Engineer: The target is the 50S ribosomal protein L7/L12 from Thermomonosporaceae, and the binder is an antibody Fv with a heavy chain (HC) and a light chain (LC), each numbered straight through from its first residue. Which surface of the target does the binder cover?
Target sequence: MWKKKPSQGMPPGPHLVPATTHTAVLRLLHDRKVIHAIKRVREDTGLGLKEAKDYVEGVRDGRIQGPGPAAPAGMTLSDRVRAFKAAEDFESAIAAVRAETGMTRSEAMRFIDALE
Starting design: VH: DVQLQESGPSLVKPSQTLSLTCSVTGDTSKVIVWSWIRKFPGNRLEYMGYVYDDEFINYNPSLKSRISITRDTSKNQYYLDLNSVTTEDTATYYCANGRLDYWGQGTLVTVSA VL: DIVLTQSPATLSVTPGNSVSLSCRASQSVSNDLHWYQQKSHESPRLLIKFASSLQSGIPSRFSGSGSGTDFTLSINSVETEDFGMYFCQQDYSDLRTFGGGTKLEIK

Modelled complex:
């Protein structure tokens, strides 16, 4: 009787953490609220406990610098951007580009527009 | 855990091309945009430009006619070519990633007759 | 070009005291303002990103504030290792620019 399905509205590929969630995680970690940060990731993305904890720890440890996949993966920056574009989440695409590359907002927007 | 190191000549004559190499070692996945910055005598820093790939490049407009930034990802090397140098191009040259949180040690280049 | 004006040019301080360094932009840069430290014979080191976010590994005695055109780097209880040059840098515009720097020196 169990229905196995992916989360509704998920972008293609691995679960992606949007920019608003990433910013909230940074704020909560600054306030030393690790458990609240994990809870926020789970609430916003539907990720399981292990994956949400791994994401928060990655942000804390500096391995994860912007929105994107919850787990490290073979996803390139372009793959993440395409996923956010398909979800029409352009602010997360901009934030992902800026976090990984150091591009300005204007440069990031042009990068995203040029990507097929 | 990534290291950037500039190399190239320390002395270049006016009107020649200044050519520098940045070599990246360690965790090279942390550098996907490659920037060049220079520091003039008197502590003025100038951002020169970056390259992401052959089709996405950004140069400082004041240098746009003279500058070329290129890469060879198979060697983890990135290059600066600055044409038609004058003594005003004397500076310490740094390579860095796009976020400007990883920098090379810098190399002083003097332009003198 | 967005001009960043840093003041004072030189700031003399006794270790243990606190200081504030100013960076003023010729037009709004939102929070796209970053702070670097450069000691003699070293490369610049990122301290603060996006006006107020402390870079990983930087001591908590460093803090940043401001938005728009007026920005401040504060160092609480200056230590001997903190002496050197401090630069602000903006990437609001596609042409990144740096301030002229503040030299922090021992009084």
């Amino acid at each position: 009787m169990w229905k196995k399905k992916p989360s509704q509205g998920m972008p293609p590929g691995p679960h992606l953490v949007p920019a608003t969630t990433h910013t909230a995680v940074l704020r909560l970690l600054h306030d030393r609220k690790v458990i609240h940060a994990i809870k926020r990731v789970r609430e916003d993305t539907g990720l399981g406990l292990k994956e949400a904890k791994d994401y928060v720890e990655g942000v804390r440890d500096g391995r994860i610098q912007g929105p994107g996949p919850a787990a490290p993966a073979g996803m390139t920056l372009s793959d993440r951007v395409r996923a956010f574009k398909a979800a029409e989440d352009f602010e997360s695409a901009i934030a992902a580009v800026r976090a990984e590359t150091g591009m300005t907002r204007s440069e990031a927007m042009r990068f995203i527009d040029a990507l097929e | 855990d990534v290291q950037l190191q500039e190399s190239g000549p320390s002395l270049v004559k006016p009107s020649q091309t200044l050519s520098l190499t940045c070599s990246v070692t360690g965790d090279t996945s942390k550098v996907i945009v490659w920037s060049w910055i220079r520091k003039f005598p008197g502590n003025r820093l100038e951002y020169m430009g970056y390259v992401y790939d052959d089709e996405f490049i950004n140069y400082n407009p004041s240098l746009k006619s003279r500058i070329s930034i290129t890469r060879d990802t198979s060697k983890n090397q990135y290059y600066l070519d600055l044409n038609s140098v004058t003594t005003e191009d004397t500076a310490t040259y740094y390579c860095a990633n796009g976020r400007l949180d990883y920098w090379g040690q810098g190399t002083l280049v003097t332009v003198s007759a | 070009d967005i001009v960043l004006t840093q003041s004072p040019a030189t700031l003399s301080v006794t270790p243990g005291n606190s200081v504030s360094l100013s960076c003023r932009a010729s037009q709004s840069v939102s929070n796209d303002l970053h702070w670097y430290q450069q000691k003699s014979h070293e490369s610049p080191r990122l301290l603060i990103k996006f006006a107020s976010s402390l870079q990983s590994g930087i001591p908590s005695r460093f803090s940043g504030s401001g938005s728009g055109t007026d920005f401040t780097l504060s160092i609480n209880s200056v230590e001997t290792e903190d002496f050197g040059m401090y630069f602000c840098q903006q990437d609001y515009s596609d042409l990144r620019t740096f301030g002229g720097g503040t030299k922090l020196e021992i009084k």

Analyst: It covers a mostly helical face with a loop running through it. The target's R98, E100 and T101 lie on one helical stretch, G102, M103 and T104 form the loop, and E107, R110 and F111 follow on the next helix. So the patch mixes charges of both signs with a greasy spot at M103 and F111. In the starting design, HC Y52 and F56 cover that greasy spot, HC Y50 and N58 hydrogen-bond to E107, and HC I32 and V33 rest against T101. On the light chain, D32 pairs with R98, D94 with R110, and R96 with E107. None of this has been measured in a lab: the structures are modelled, and each edit's effect is called from how a structure prediction model rates the interface.

Engineer: Round one is HC D101L, in CDR-H3. What does it do to the starting design?

Analyst: It is predicted to bind much worse, so the starting design stays the current lead. D101 only grazes the target's Q65, and with L101 the model no longer places the binder with confidence. Leucine gives up a charge and all polarity beside a polar glutamine, which may matter, but so light a contact doesn't explain so large a drop.

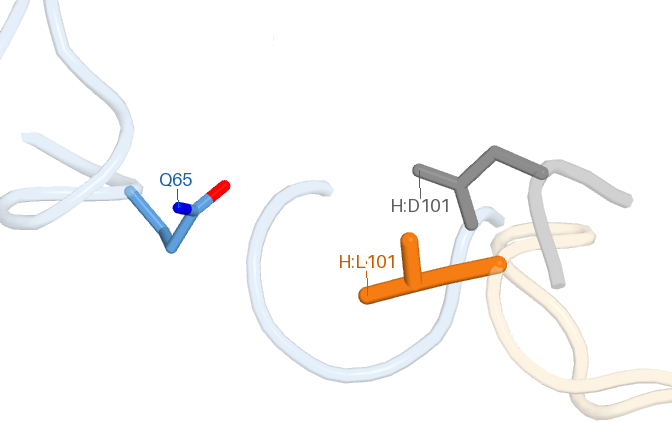
Close-up of HC D101L, with the old side chain in gray, the new one in orange and the target's Q65 in blue. Dashes in these pictures mark polar contacts in a single prediction; the text follows the consensus of the predictions, so the two can differ.

Engineer: The next round joins two edits on the same lead, HC F56R + LC D94R. How does the pair fare?

Analyst: It comes out far behind in the prediction, and the lead is unchanged. F56, in CDR-H2, packs against M103, R110 and F111. D94, in CDR-L3, hydrogen-bonds to T104, forms a salt bridge with R110 and lies against E107, despite sharing its negative charge. Neither contact set survives in a pose the model trusts. Two new arginines near the target's R110 probably repel it, though the round can't say which edit costs more.

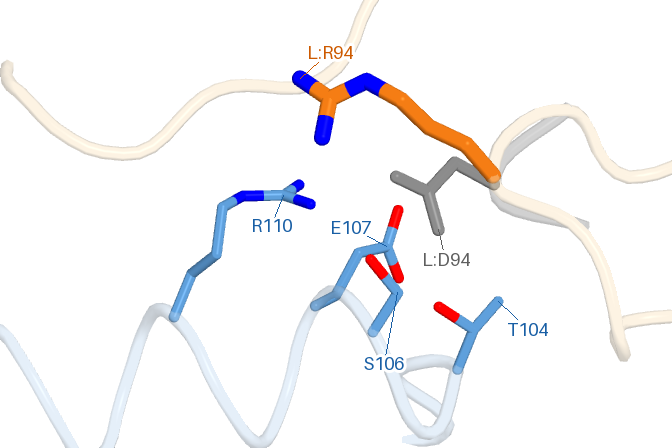
Close-up of LC D94R, laid onto the earlier design's pose, with the target's T104, S106, E107 and R110.

Engineer: What about LC D94L by itself?

Analyst: Strongly harmful, by the prediction, so the lead holds. This round isolates position 94. Leucine removes the like charge near E107, but it can neither hydrogen-bond to T104 nor pair with R110, and the binding pose becomes unreliable. The likely reason is that a greasy side chain can't replace an acid's polar contacts here.

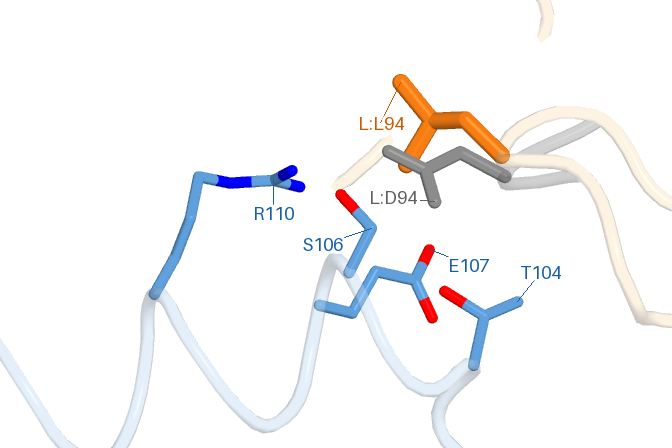
Close-up of LC D94L, laid onto the earlier design's pose, with the target's T104, S106, E107 and R110.

Engineer: Back to CDR-H2, with HC Y52R.

Analyst: This one is expected to be a far weaker binder, and the lead stays put. Y52 lays its ring against M103 and F111, two greasy target residues. R52 brings a charge to that spot and no dependable pose comes back, probably because the charge gains little there while the aromatic contact is lost.

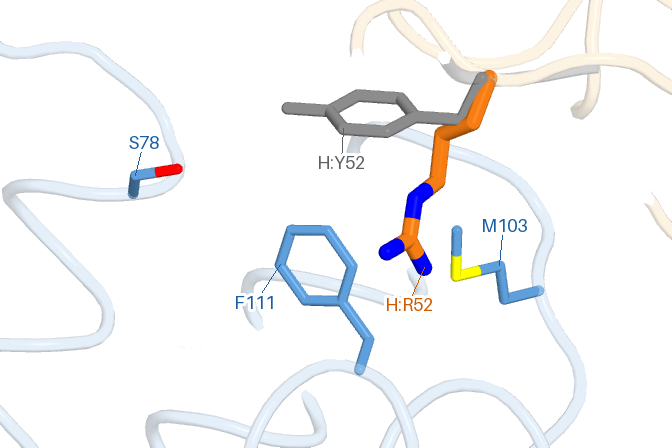
Close-up of HC Y52R, laid onto the earlier design's pose, with the target's S78, M103 and F111.

Engineer: LC S53Q, in CDR-L2, is next. S53 has no steady contact with the target. Does the edit change anything?

Analyst: Yes, it is a better predicted binder and becomes the current lead. Q53 is long enough to brush the target's L26, which the short serine doesn't reach. Elsewhere, LC D91 now forms a salt bridge with R98. The added reach may help, but the new touch is light, and the contacts don't show whether the edit itself brings about the change at D91.

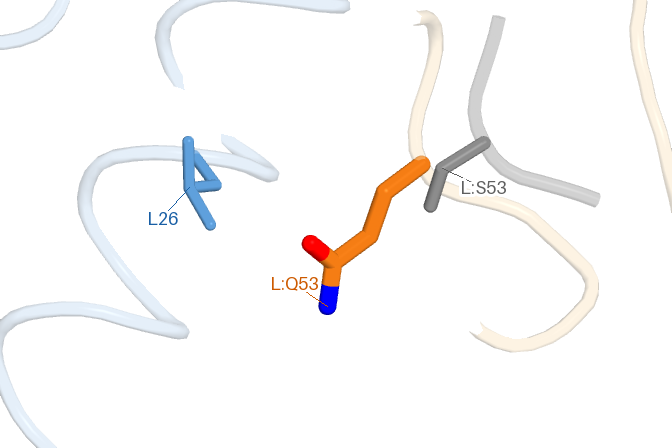
Close-up of LC S53Q, with the target's L26.

Engineer: With Q53 in place, the edit is HC R99T, in CDR-H3.

Analyst: It is predicted to bind worse, so it is not carried forward. R99 hydrogen-bonds through its side chain to the backbone of E100 and also packs against E100. T99 is shorter and uncharged, and rests on T101 and G102 instead. One set of contacts replaces another, and that alone doesn't settle why the prediction falls.

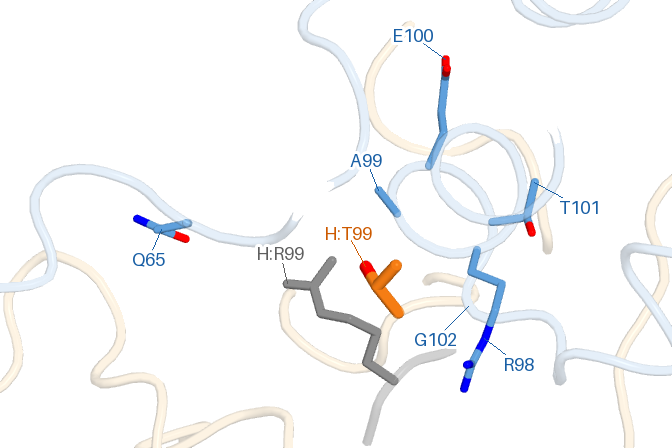
Close-up of HC R99T, with the target's Q65, R98, A99, E100, T101 and G102.

Engineer: HC Y50R would put a positive charge near the target's E107. What is its effect?

Analyst: The prediction makes it much poorer, and the lead with Q53 remains. Y50 both hydrogen-bonds to E107 and packs against it. On paper R50 could pair with that acid, yet the model finds no pose it can stand behind. Opposite charge apparently doesn't make up for losing the tyrosine's ring and hydroxyl.

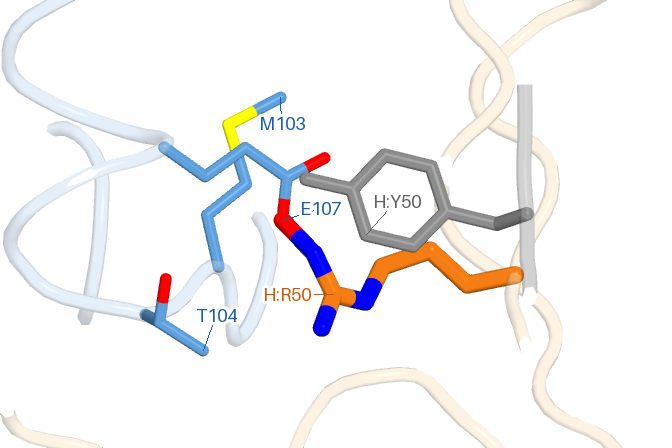
Close-up of HC Y50R, with the target's M103, T104 and E107.

Engineer: Now two edits in the two CDR3 loops, HC G98V + LC D94E.

Analyst: Together they are predicted to be very harmful, so neither is kept. G98 lightly touches T101 and G102, while D94 has the contacts with T104, E107 and R110 described earlier. Neither replacement settles into a reliable pose. Valine adds bulk where glycine has no side chain, and that may crowd the loop, but this round can't divide the blame.

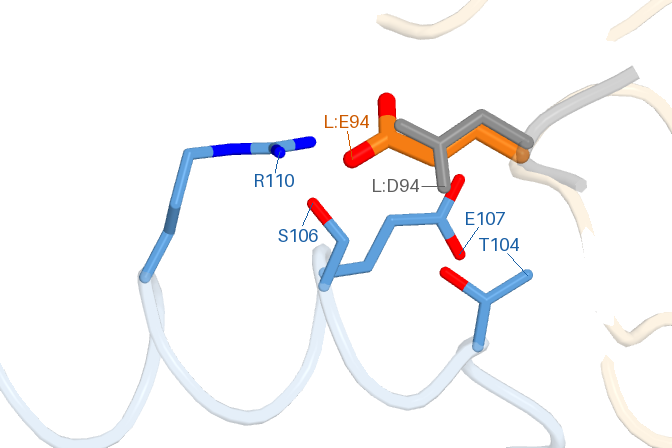
Close-up of LC D94E, laid onto the earlier design's pose, with the target's T104, S106, E107 and R110.

Engineer: LC D32E, in CDR-L1, keeps the acid but lengthens it. Does that matter?

Analyst: It does: the variant comes out behind in the prediction, and the lead is unchanged. E32 still forms the salt bridge with R98 that D32 has, but the neighboring salt bridge from LC D91 to R98 disappears. Since the charge is the same, the extra length is the likelier problem.

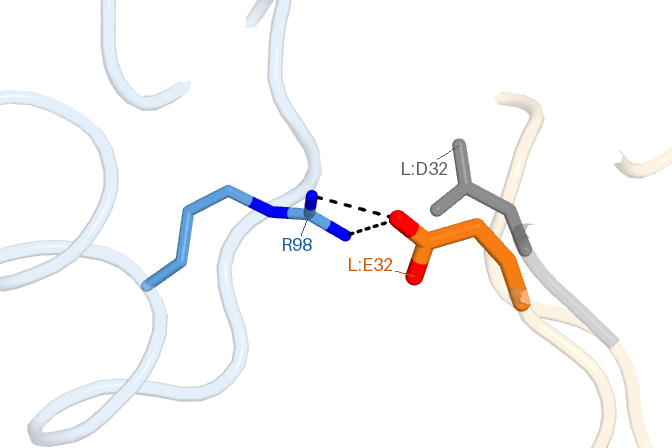
Close-up of LC D32E, with the target's R98.

Engineer: Next, HC Y52L + F56L, which replaces both CDR-H2 rings with leucine.

Analyst: The pair is a much poorer predicted binder, and the lead keeps both rings. In that lead Y52 packs on M103 and F111, and F56 on R110 and F111. Leucine is greasy too, yet the interface no longer resolves with confidence. That suggests greasiness alone isn't enough and that aromatic breadth counts, though the two edits can't be separated here.

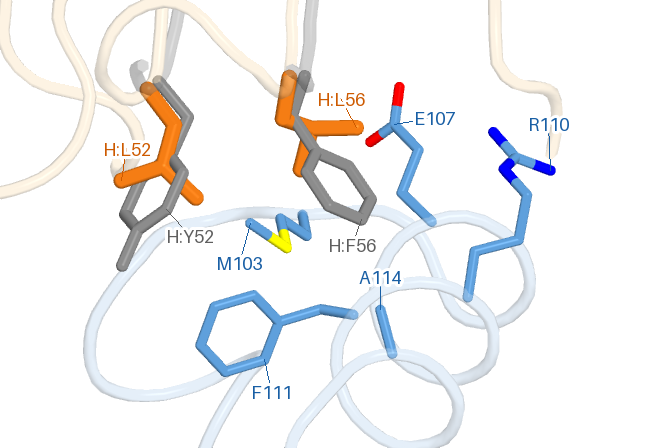
Close-up of HC F56L and Y52L, with the target's M103, E107, R110, F111 and A114.

Engineer: And with valine at the first position, HC Y52V + F56L?

Analyst: Again the computed result is a steep loss, with no change of lead. Valine is smaller still than leucine, so it offers even less surface to M103 and F111, and again neither new side chain has a trustworthy placement. The losses at 52 and 56 remain tangled together.

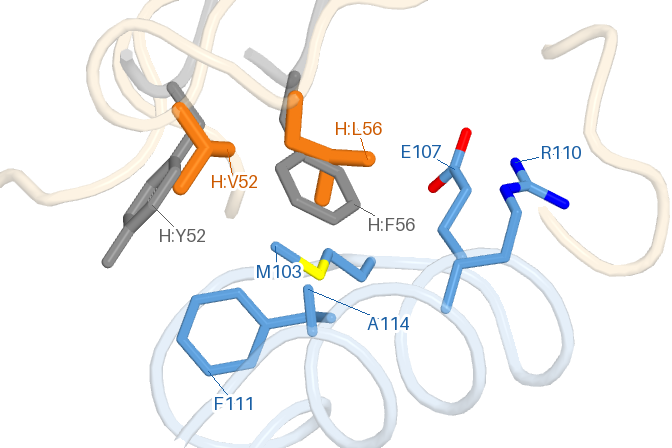
Close-up of HC F56L and Y52V, with the target's M103, E107, R110, F111 and A114.

Engineer: This round leaves Y52 alone: HC F56L + LC D94E.

Analyst: It is expected to be a weaker binder, but the drop is plain rather than steep, and the lead stands. Here the pose holds. L56 keeps its packing on F111 and loses R110. E94 keeps the salt bridge with R110 and the awkward closeness to E107, but trades its hydrogen bond to T104 for one to S106. The smaller side chain at 56 may cost some contact, though the share owed to each edit is unknown.

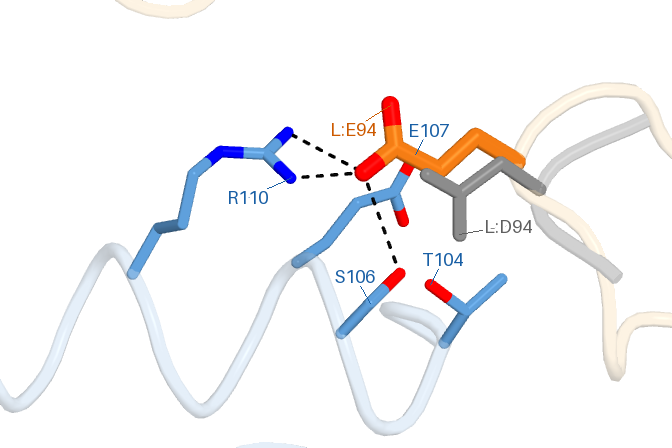
Close-up of LC D94E, with the target's T104, S106, E107 and R110.

Engineer: HC V33Q + Y52W, then. One edit makes a greasy CDR-H1 residue polar, and the other gives CDR-H2 a larger ring.

Analyst: The combination is predicted to be badly harmful, so the lead is not replaced. V33 packs on T101 and Y52 on M103 and F111, and both contacts lose their confident placement. Tryptophan is aromatic but bulkier than tyrosine, so size may be a problem. Glutamine could equally be at fault.

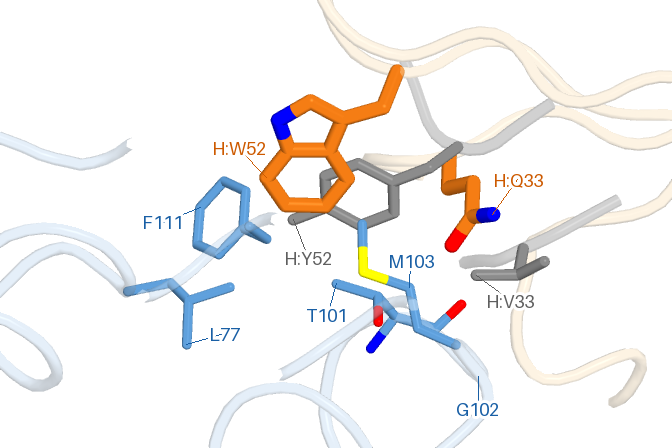
Close-up of HC Y52W and V33Q, with the target's L77, T101, G102, M103 and F111.

Engineer: HC I32T is also in CDR-H1. How does it compare?

Analyst: It looks harmless in the prediction, neither better nor worse to speak of, and the lead keeps I32. Isoleucine packs on E100 and T101, whereas the smaller T32 only skims them. The loss of greasy contact seems to cost little, perhaps because those two target residues are themselves polar.

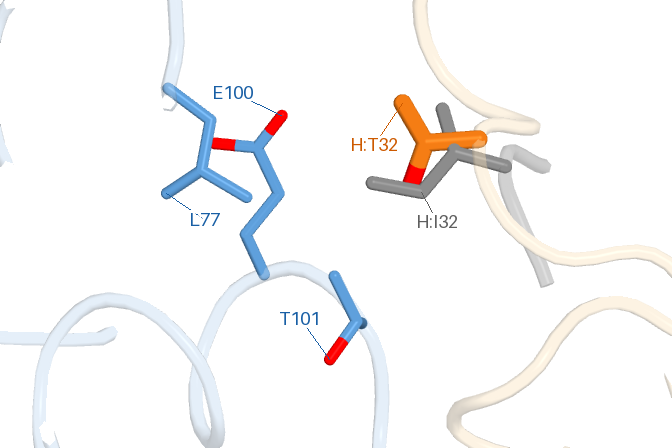
Close-up of HC I32T, with the target's L77, E100 and T101.

Engineer: LC D91T removes an acid that pairs with the target's R98. What follows?

Analyst: It comes out far ahead in the prediction and becomes the current lead, with Q53 and T91 together. The salt bridge goes, but T91 hydrogen-bonds to R98 through both its side chain and its backbone. Q53 now packs properly on L26. LC D32 already supplies an acid for R98, so removing a second one may ease repulsion between the two.

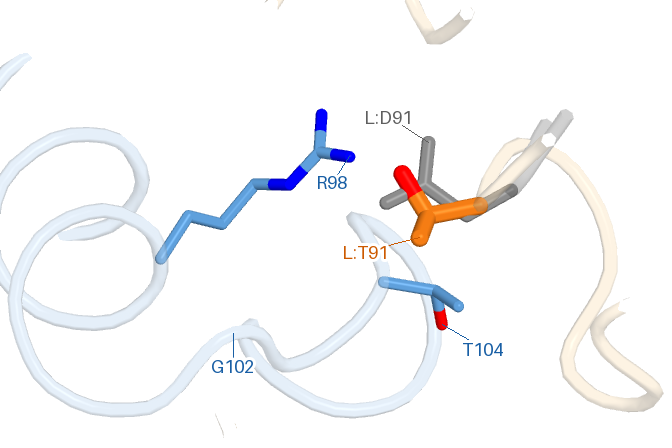
Close-up of LC D91T, with the target's R98, G102 and T104.

Engineer: On that new lead, LC R96K swaps one positive side chain for another.

Analyst: There is next to no predicted change, and R96 stays. K96 keeps the salt bridge with E107, drops the hydrogen bond to the backbone of G102, and packs on T104. Nearby, HC N58 moves its hydrogen bond from E107 to R110, and HC Y50 and F56 pick up M103 as Y52 lets go of it. Keeping the positive charge opposite E107 probably explains why so little is lost.

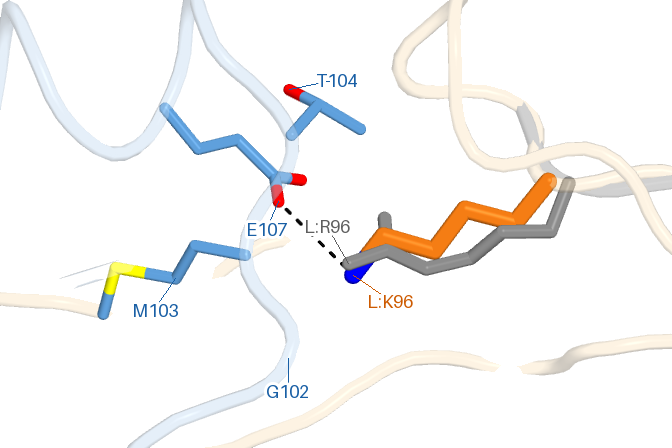
Close-up of LC R96K, with the target's G102, M103, T104 and E107.

Engineer: HC K30R + R99P changes CDR-H1 and CDR-H3 at once. What does the prediction say?

Analyst: The pair is predicted to be helpful, by a plain margin, and it becomes the current lead. R30 brushes G62, R63 and Q65, where K30 has no steady contact. P99 gives up the hydrogen bond to the backbone of E100 and the packing on Q65, but rests on E100, T101 and G102. Also, HC F56 regains M103, LC L54 packs on H30, and LC S56 hydrogen-bonds to the backbone of R60. Proline's rigidity may suit the loop, but nothing here separates it from K30R.

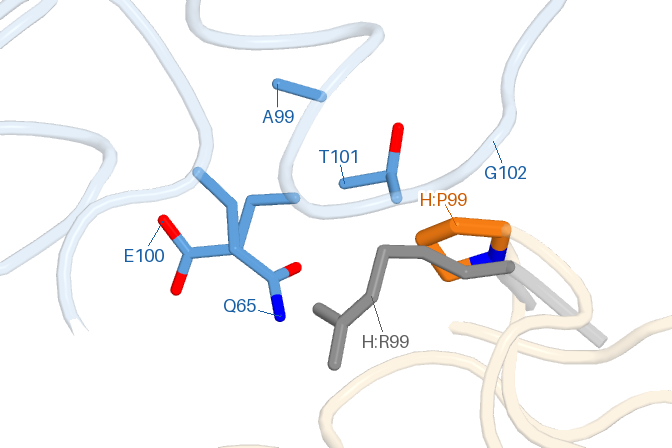
Close-up of HC R99P, with the target's Q65, A99, E100, T101 and G102.

Engineer: Which design is the overall best, and how does it compare with the start?

Analyst: The best is this last lead, which carries HC K30R and R99P with LC S53Q and D91T. It is predicted to bind far better than the starting design, and its modelled interface is confident. Whether it binds in reality is unknown.
Final design: VH: DVQLQESGPSLVKPSQTLSLTCSVTGDTSRVIVWSWIRKFPGNRLEYMGYVYDDEFINYNPSLKSRISITRDTSKNQYYLDLNSVTTEDTATYYCANGPLDYWGQGTLVTVSA VL: DIVLTQSPATLSVTPGNSVSLSCRASQSVSNDLHWYQQKSHESPRLLIKFASQLQSGIPSRFSGSGSGTDFTLSINSVETEDFGMYFCQQTYSDLRTFGGGTKLEIK

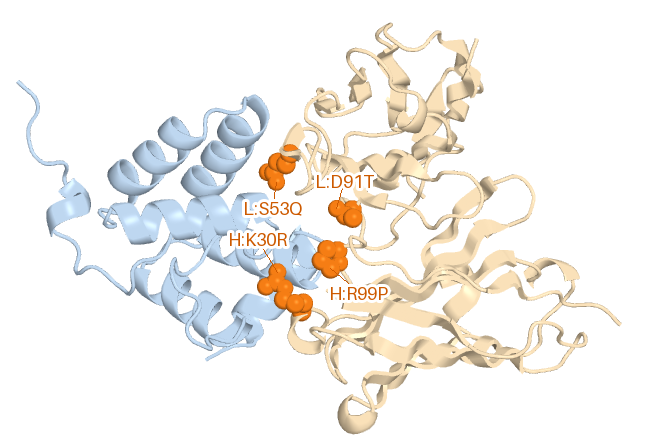
The whole final complex, with the target in pale blue, the binder in pale orange, and the side chains that differ from the start as orange spheres.

Engineer: What, then, does this target want from a binder?

Analyst: The predictions favor aromatic side chains from CDR-H2 over M103, F111 and E107. Tyrosine at HC 50 and 52 looks hard to replace: arginine fails badly at each, and leucine, valine and tryptophan at 52 all fail in combinations. Phenylalanine at HC 56 is the best seen there, though leucine keeps a pose in one pair.

On the light chain, they favor matched charge and polarity. R98 suits a short acid at 32 and threonine at 91. Position 94 wants an acid near T104 and R110; leucine there is costly, and glutamate appears only in losing pairs. Position 96 wants a positive charge facing E107, and arginine or lysine serves about equally. At 53, a side chain long enough to reach L26 helps.

HC 32 is forgiving. HC 99 is less clear: threonine does worse, while proline does well only alongside K30R. What to avoid is leucine at HC 101 and, with less certainty, glutamine at HC 33 or added bulk at HC 98, since those two were tried only in pairs. More broadly, the predictions speak against placing a charge on the greasy spot, or trusting opposite charge alone to replace a well-packed ring.